# Reading the interface of a nanobody on a helix-turn-helix protein

The starting design is a nanobody that rests all three CDR loops on a mostly helical face of its target, a helix-turn-helix domain-containing protein from Alphaproteobacteria.

Target: MSTYLTQREAAEALRLSERTLERHRLTGTGPRFVKAGRRVLYRPADIEAWAEANTYASTSESKEVANG

Starting binder: QVQLVESGGGSVQAGGSLRLSCAASGSDLKPILMGWFRQAPGKEREGVAALYPGLGSIYYANSVKGRFTVSLDNAKNTVYLQMNSLKPEDTALYYCAAADRWSRRRLRPEAYDYWGQGTQVTVSA

Backbone model:
Amino acid sequence: MSTYLTQREAAEALRLSERTLERHRLTGTGPRFVKAGRRVLYRPADIEAWAEANTYASTSESKEVANG
Amino acid sequence: QVQLVESGGGSVQAGGSLRLSCAASGSDLKPILMGWFRQAPGKEREGVAALYPGLGSIYYANSVKGRFTVSLDNAKNTVYLQMNSLKPEDTALYYCAAADRWSRRRLRPEAYDYWGQGTQVTVSA
């Protein structure tokens, strides 16, 4: 039972490139993460919370949430 | 275009065990969300368990916690539902379901797009 995912595993689960996930981390717009020395790790629960919050029914809904 | 086929249903006495299987095919990508549901005659379809295969996260309905266990075999693209300490109240048609979305409502049928045909589980007193 894995308790943490690497950046590559997290990106694959989210269907994002690693570069995109890294950009989200650097801009503070991605899932919460844990630093273990030089490594960046993700908890499954933090990935799902972020992914669930970023699921929109339409472009209008996502735009409205971003402005609110 | 995910196709889901359940198997492993049958009849057992109360206190017994069964293991259901759900084989997924027809897509290069694993579903984001998978779930087990059941429907007894005259009742609404209800969530039993849900998982995010890419993360390994698993969620259970309160009525089955401690008795049912979900596992995943990535090599076979198959999800299992191990049902222990079965009760007559567990009698139902059991469905496997999948979706390509994330959902806080993961135990609700409305979160799912693809459904198997179901496999019958009957638990006698």
């Amino acid at each position: 039972m894995s308790t943490y995912l690497t950046q590559r595993e997290a990106a694959e689960a989210l269907r994002l490139s690693e570069r995109t996930l890294e950009r989200h981390r650097l801009t503070g717009t991605g899932p919460r993460f844990v630093k273990a020395g030089r490594r960046v790790l993700y908890r499954p629960a933090d990935i799902e919370a972020w992914a669930e919050a970023n699921t929109y029914a339409s472009t209008s809904e996502s735009k409205e949430v971003a402005n609110g | 275009q995910v196709q889901l086929v359940e198997s492993g249903g049958g009849s057992v006495q109360a206190g017994g065990s069964l293991r259901l299987s759900c084989a997924a095919s027809g897509s290069d990508l694993k579903p984001i969300l998978m779930g087990w549901f059941r429907q007894a005659p005259g009742k609404e379809r209800e969530g039993v368990a849900a998982l995010y295969p890419g993360l390994g996260s698993i969620y259970y309905a309160n009525s089955v916690k401690g008795r049912f266990t979900v596992s995943l075999d990535n090599a076979k693209n198959t999800v299992y539902l191990q049902m222990n300490s079965l009760k007559p109240e567990d009698t139902a048609l059991y469905y496997c379901a999948a979706a390509d979305r994330w959902s806080r409502r993961r135990l609700r049928p409305e979160a799912y797009d693809y459904w198997g045909q179901g496999t019958q589980v009957t638990v006698s007193a």

Nothing here is measured: structures and effects on binding all come from computation. Numbering runs sequentially along each chain, without an antibody scheme.

CDR1 meets the target's Arg15, a loop residue. CDR2 lies over target Ala13 and the helix bearing Pro44, Ile47, Glu48 and Glu52, while CDR3 reaches from Arg15 to that same helix. Every swap is made in the binder and judged against the current lead, initially the starting design.

## CDR2 and CDR3 along the target's Glu48 helix

Binder Leu55 packs against target Ala13, Pro44, Ile47 and Glu48, and binder Ser57 hydrogen-bonds to that glutamate. Could Leu55Met with Ser57Lys boost binding?

Result: No, predicted binding falls sharply, and no reliable pose emerges. Flexible methionine may fit the patch less well than branched leucine, but either swap could be responsible.

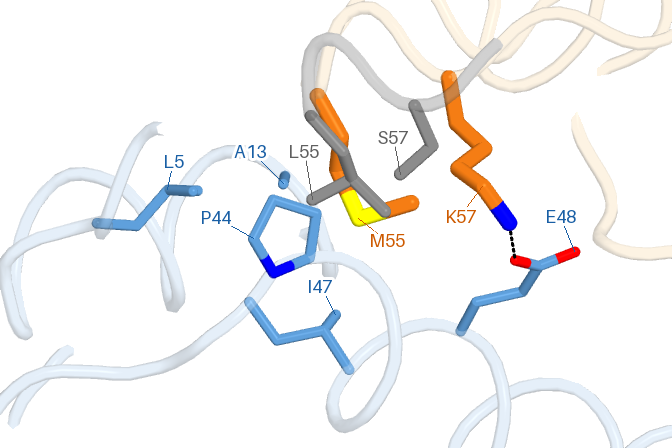
Leu55Met and Ser57Lys near target Ala13, Pro44, Ile47 and Glu48, with old side chains gray, new ones orange and target residues blue. Dashes in these pictures mark polar contacts in a single prediction; the text counts only contacts that most of the models share.

Binder Leu29 grazes target Arg15, while Trp102 covers target Leu14, Glu48, Ala51 and Glu52. If we introduce Leu29Ile and Trp102Arg, does binding go down?

Result: Yes, it is predicted to drop steeply, with no dependable placement. Losing a broad aromatic surface seems the likelier cause, though the swaps are not separated.

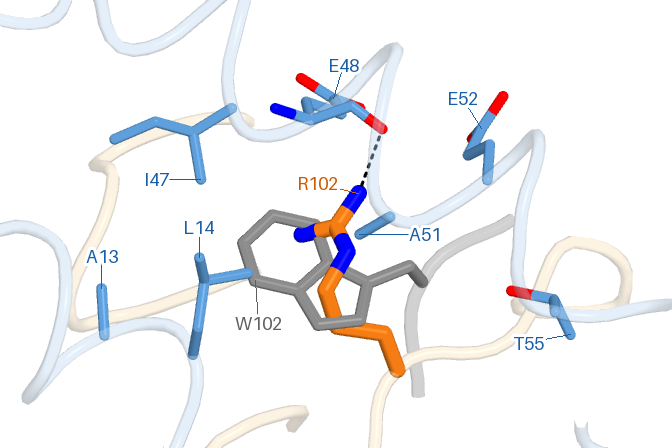
Trp102Arg near target Leu14, Glu48, Ala51 and Glu52.

Binder Ser103 brushes target Glu52, and Arg106 forms salt bridges with target Glu48 and Glu52. Is the Ser103Gly, Arg106Ser design likely to gain or lose affinity?

Result: It is predicted to lose affinity, and its pose is uncertain. Serine cannot balance the acidic pair, and glycine may also loosen the loop.

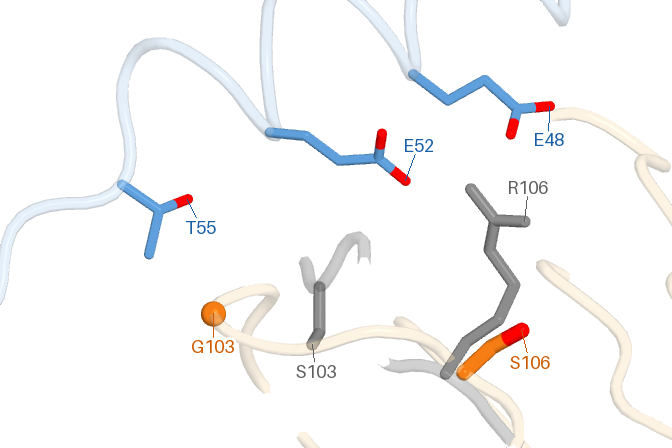
Ser103Gly and Arg106Ser, laid onto the earlier pose, near target Glu48 and Glu52.

Binder Asp100 forms a salt bridge with target Arg15, and Leu55 fills the patch by target Ile47. Would Leu55Phe with Asp100Ser bind any differently from the current lead?

Result: Yes, far more weakly by prediction, with no settled pose. The ring may crowd the patch, the lost charge may matter, or both.

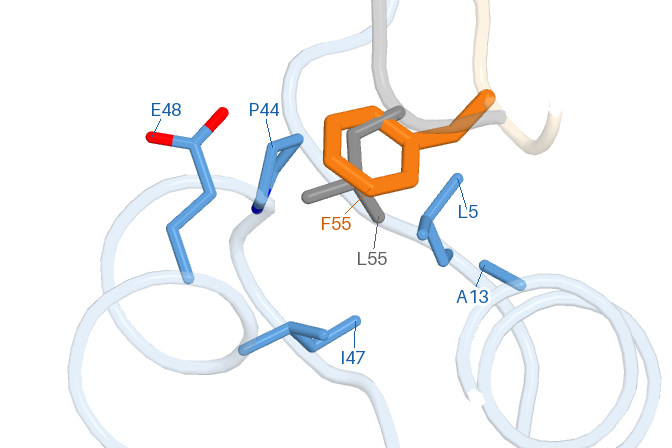
Leu55Phe near target Ala13, Pro44, Ile47 and Glu48.

## Around the target's charged side chains

Binder Ser57 offers only its hydrogen bond to target Glu48. Does Ser57Arg help or hurt?

Result: It helps predicted binding and becomes the current lead. Arg57 forms a salt bridge with Glu48 and lies against target Pro44 and Ala45. Arginine's reach and charge probably suit this spot, supplying packing and an ion pair together.

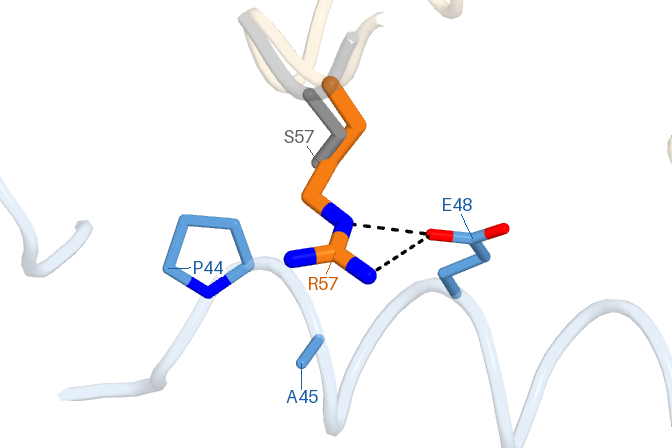
Ser57Arg near target Pro44, Ala45 and Glu48.

Binder Asp100 both rests against target Arg15 and pairs with its charge. Would you estimate that Asp100Lys strengthens, weakens or preserves binding?

Result: It weakens binding, by this estimate. Lys100 finds no lasting target contact, presumably because a positive side chain cannot replace the acid as Arg15's partner.

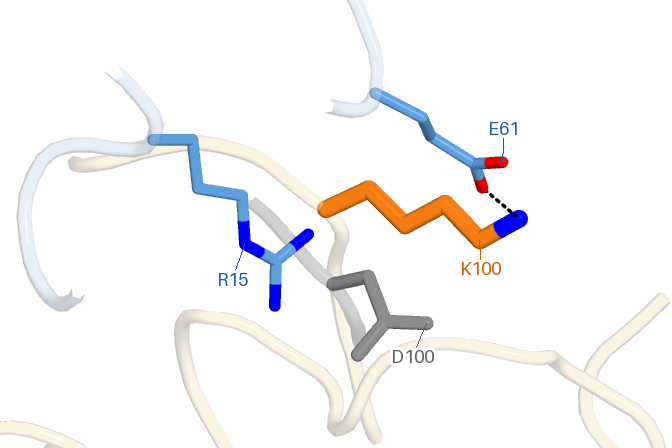
Asp100Lys near target Arg15 and Glu61.

Binder Arg57 pairs with target Glu48, while Arg104 lies against target Glu52 and hydrogen-bonds to its backbone. Could Arg57Tyr with Arg104Tyr raise affinity?

Result: No, predicted affinity falls a long way, leaving no trustworthy pose. Removing positive charge at both places beside an acidic helix is a plausible cause.

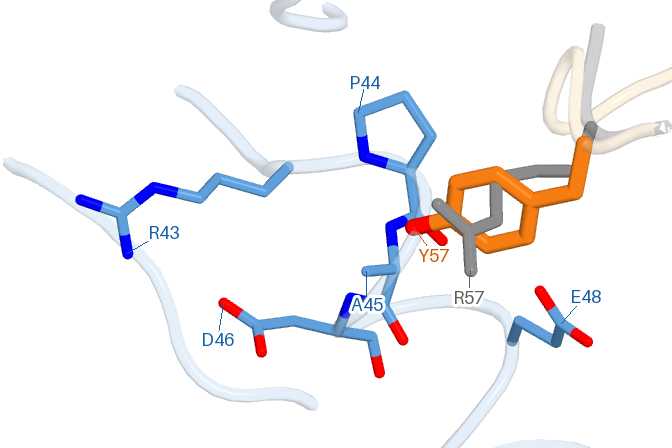
Arg57Tyr, laid onto the earlier pose, near target Pro44, Ala45 and Glu48.

Binder Pro31 only skims target Arg15, whereas Leu55 nestles against target Pro44, Ile47 and Glu48. If we introduce Pro31Glu and Leu55Arg, does binding go down?

Result: Yes, it drops heavily in the prediction, and the binder cannot be placed reliably. Arginine may put charge into a largely nonpolar patch, and losing proline could reshape CDR1.

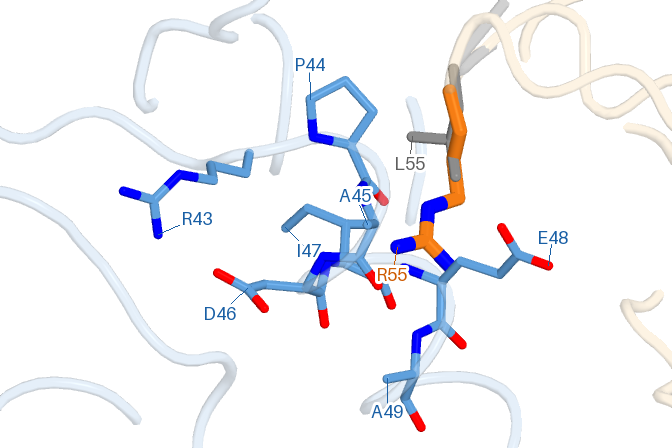
Leu55Arg, laid onto the earlier pose, near target Pro44, Ile47 and Glu48.

## Around the target's Ala13 and Pro44

In the current lead, binder Leu29 leans on target Arg15, and Trp102 on target Leu14, Ala51 and Glu52. Is the Leu29Arg, Trp102Tyr design likely to gain or lose affinity?

Result: It is predicted to gain, and both swaps enter the current lead. Tyr102 keeps the Ala51 contact and hydrogen-bonds to the backbone of target Ala13. Arg29 packs against Arg15 despite their like charges. An aromatic ring with a polar tip may suit position 102, but neither swap can take sole credit.

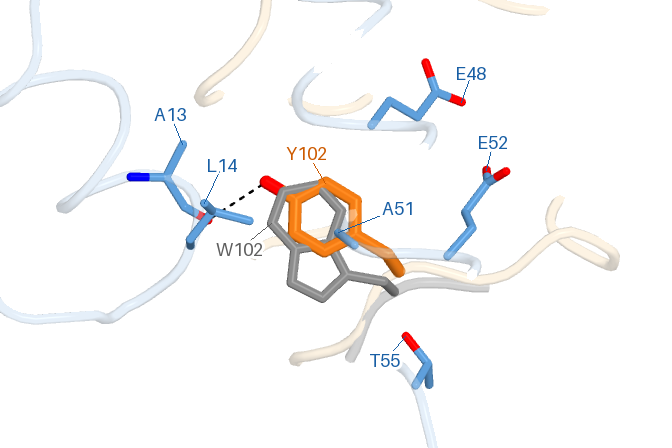
Trp102Tyr near target Ala13, Leu14, Ala51 and Glu52.

Binder Leu55 still sits against target Pro44, Ile47 and Glu48. Would Leu55Ala bind any differently from the current lead?

Result: Yes, much more weakly by prediction, with no convincing pose. This lone swap shows that position 55 matters: a methyl group probably leaves the patch unfilled.

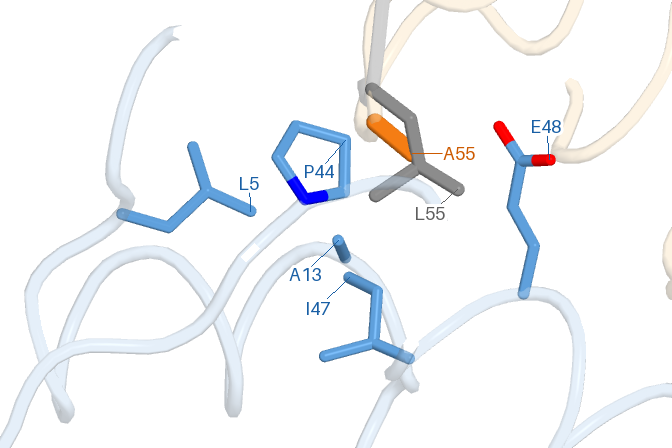
Leu55Ala near target Pro44, Ile47 and Glu48.

Binder Arg57 spans target Pro44, Ala45 and Glu48, and Arg104 touches target Glu52. Does Arg57Ser with Arg104Pro help or hurt?

Result: It hurts predicted binding. Pro104 still touches Glu52, but Ser57 retains only a hydrogen bond to Glu48. Undoing the earlier gain at 57 could explain this, though proline may contribute.

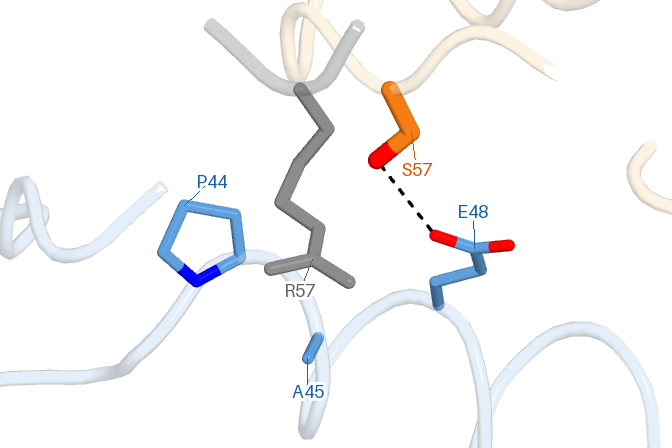
Arg57Ser near target Pro44, Ala45 and Glu48.

Binder Tyr52 lies on target Glu48 and hydrogen-bonds to target Glu52, beside Leu55's patch. Would you estimate that Tyr52Arg with Leu55Phe strengthens, weakens or preserves binding?

Result: It weakens binding greatly, by this estimate, and the pose is unresolved. Both designs containing Phe55 fare poorly, hinting at a bad fit, but each carries another swap.

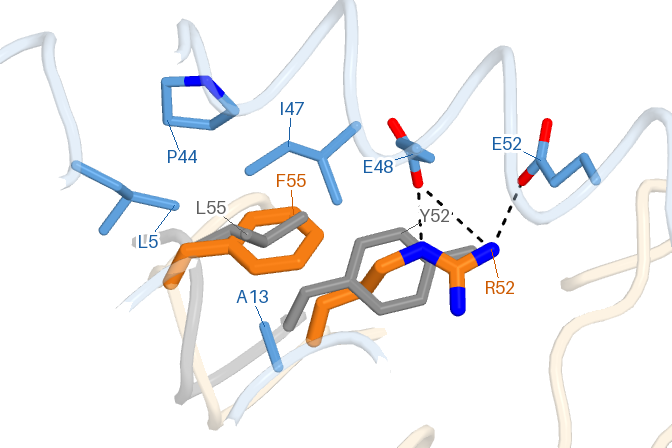
Tyr52Arg and Leu55Phe near target Pro44, Ile47, Glu48 and Glu52.

Binder Gly54 makes only glancing contact with target Leu5 and Ala13, next to Leu55 on target Pro44, Ile47 and Glu48. Could Gly54Tyr with Leu55Ile boost binding?

Result: Yes, predicted binding improves, and this becomes the current lead. Ile55 keeps leucine's contacts, while Tyr54 packs against target Glu12 and Ala13. The ring plausibly covers unused surface while isoleucine preserves a branched, nonpolar fit, though their contributions are not separated.

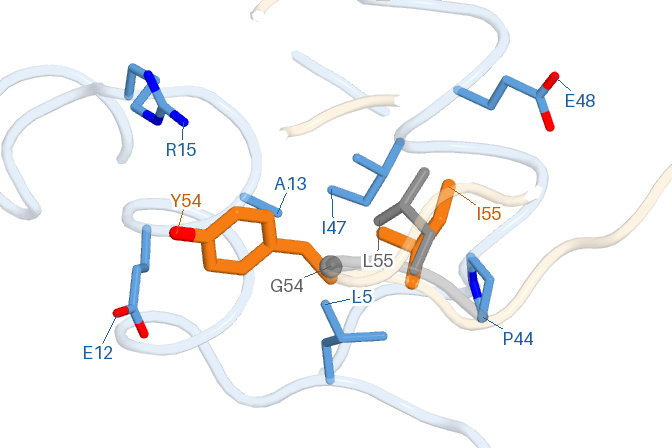
Gly54Tyr and Leu55Ile near target Glu12, Ala13, Pro44, Ile47 and Glu48.

## The contacts at the target's Arg15 and Glu48

Binder Arg29 lies against target Arg15, and Tyr52 against target Glu48. If we introduce Arg29Tyr and Tyr52Arg, does binding go down?

Result: Yes, the predicted drop is large, and no firm pose is found. Arg52 again appears in a poor design, so ring packing may matter more than charge here, although this swap is never tested alone.

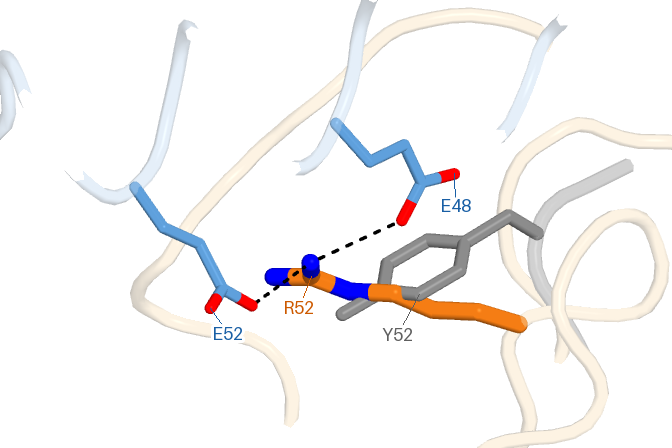
Tyr52Arg near target Glu48 and Glu52.

Binder Arg29 contacts target Arg15, while Arg57 holds its salt bridge to target Glu48. Is the Arg29Ser, Arg57Ser design likely to gain or lose affinity?

Result: It is predicted to lose affinity. Ser29 hardly reaches Arg15, and Ser57 just brushes target Pro44 and Glu48. Both serines seem too short to maintain the arginines' contacts.

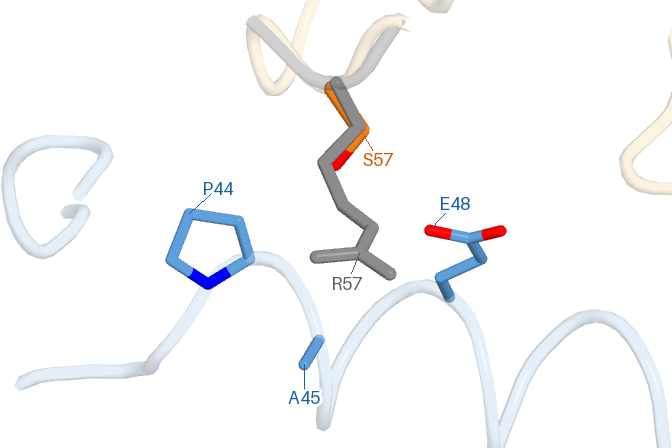
Arg57Ser near target Pro44, Ala45 and Glu48.

Binder Tyr59 packs against and hydrogen-bonds to target Glu48, and Asp100 pairs with target Arg15. Would Tyr59His with Asp100Glu bind any differently?

Result: No, predicted binding is essentially unchanged, and the current lead stays. His59 keeps both interactions, and Glu100 keeps the salt bridge. Elsewhere, binder Tyr52 gains a hydrogen bond to target Glu52, Tyr54 packs against and hydrogen-bonds to Arg15, and Tyr102 loses its packing on Glu48. Conserving the chemistry appears sufficient, and the added contacts bring no net benefit.

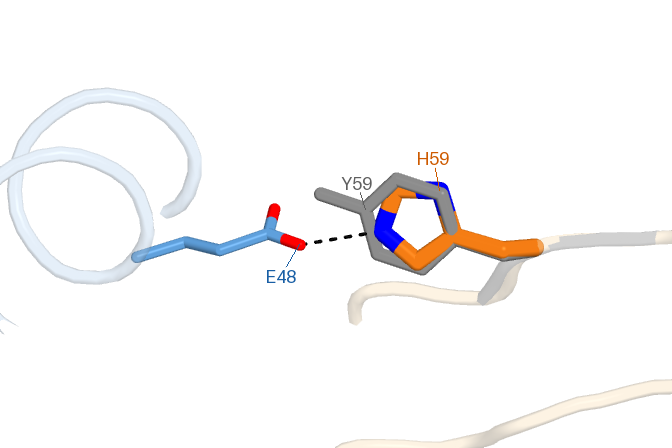
Tyr59His near target Glu48, with the old binder laid onto the new pose.

Binder Arg57 packs along target Pro44 and Ala45 and pairs with target Glu48. Does Arg57Tyr alone help or hurt?

Result: It hurts predicted binding. Tyr57 keeps the packing and hydrogen-bonds to Ala45's backbone, but the salt bridge disappears, as does binder Tyr102's contact with target Ala13. Bulk alone seems unable to replace arginine's charge.

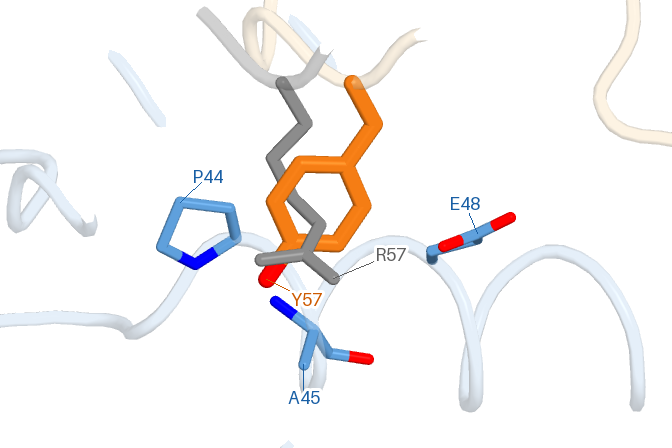
Arg57Tyr near target Pro44, Ala45 and Glu48.

## What the target wants

The best design carries Leu29Arg, Gly54Tyr, Leu55Ile, Ser57Arg and Trp102Tyr. It is predicted to bind far better than the start, with a confidently modelled interface.

Final binder: QVQLVESGGGSVQAGGSLRLSCAASGSDRKPILMGWFRQAPGKEREGVAALYPYIGRIYYANSVKGRFTVSLDNAKNTVYLQMNSLKPEDTALYYCAAADRYSRRRLRPEAYDYWGQGTQVTVSA

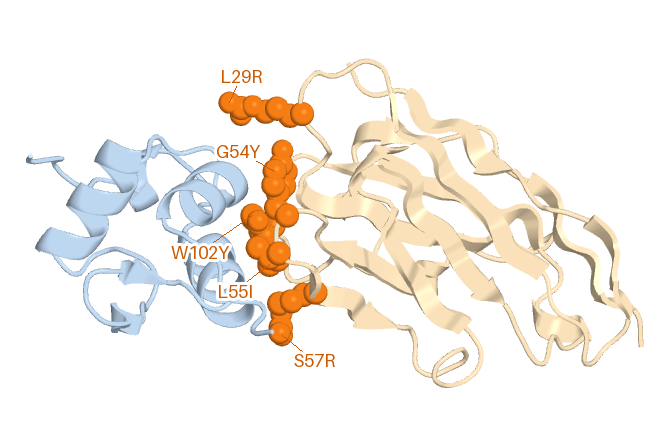
The whole final complex, with the target pale blue, the binder pale orange and side chains that differ from the start as orange spheres.

The predictions favor a branched, nonpolar side chain, leucine or isoleucine, at binder position 55, against target Pro44 and Ile47. Alanine is costly there, and designs with methionine, phenylalanine or arginine also fare badly, although each has a second swap.

At target Glu48 and Glu52, the predictions favor arginine at binder position 57 and keeping Arg106 and probably Arg104, alongside Tyr52 and a hydrogen-bonding ring at 59. Target Arg15 is best met by an acid at binder position 100. Tyrosines at 54 and 102 suit the surface around target Ala13, and Arg29 is accommodated, though the evidence for each comes from paired swaps.

Avoid shrinking position 55, replacing Arg57 with serine or tyrosine, or reversing the charge at 100. Nor should positive charge go everywhere near the acidic helix: designs with arginine at 52, 55 or 102 are all predicted to bind much more weakly.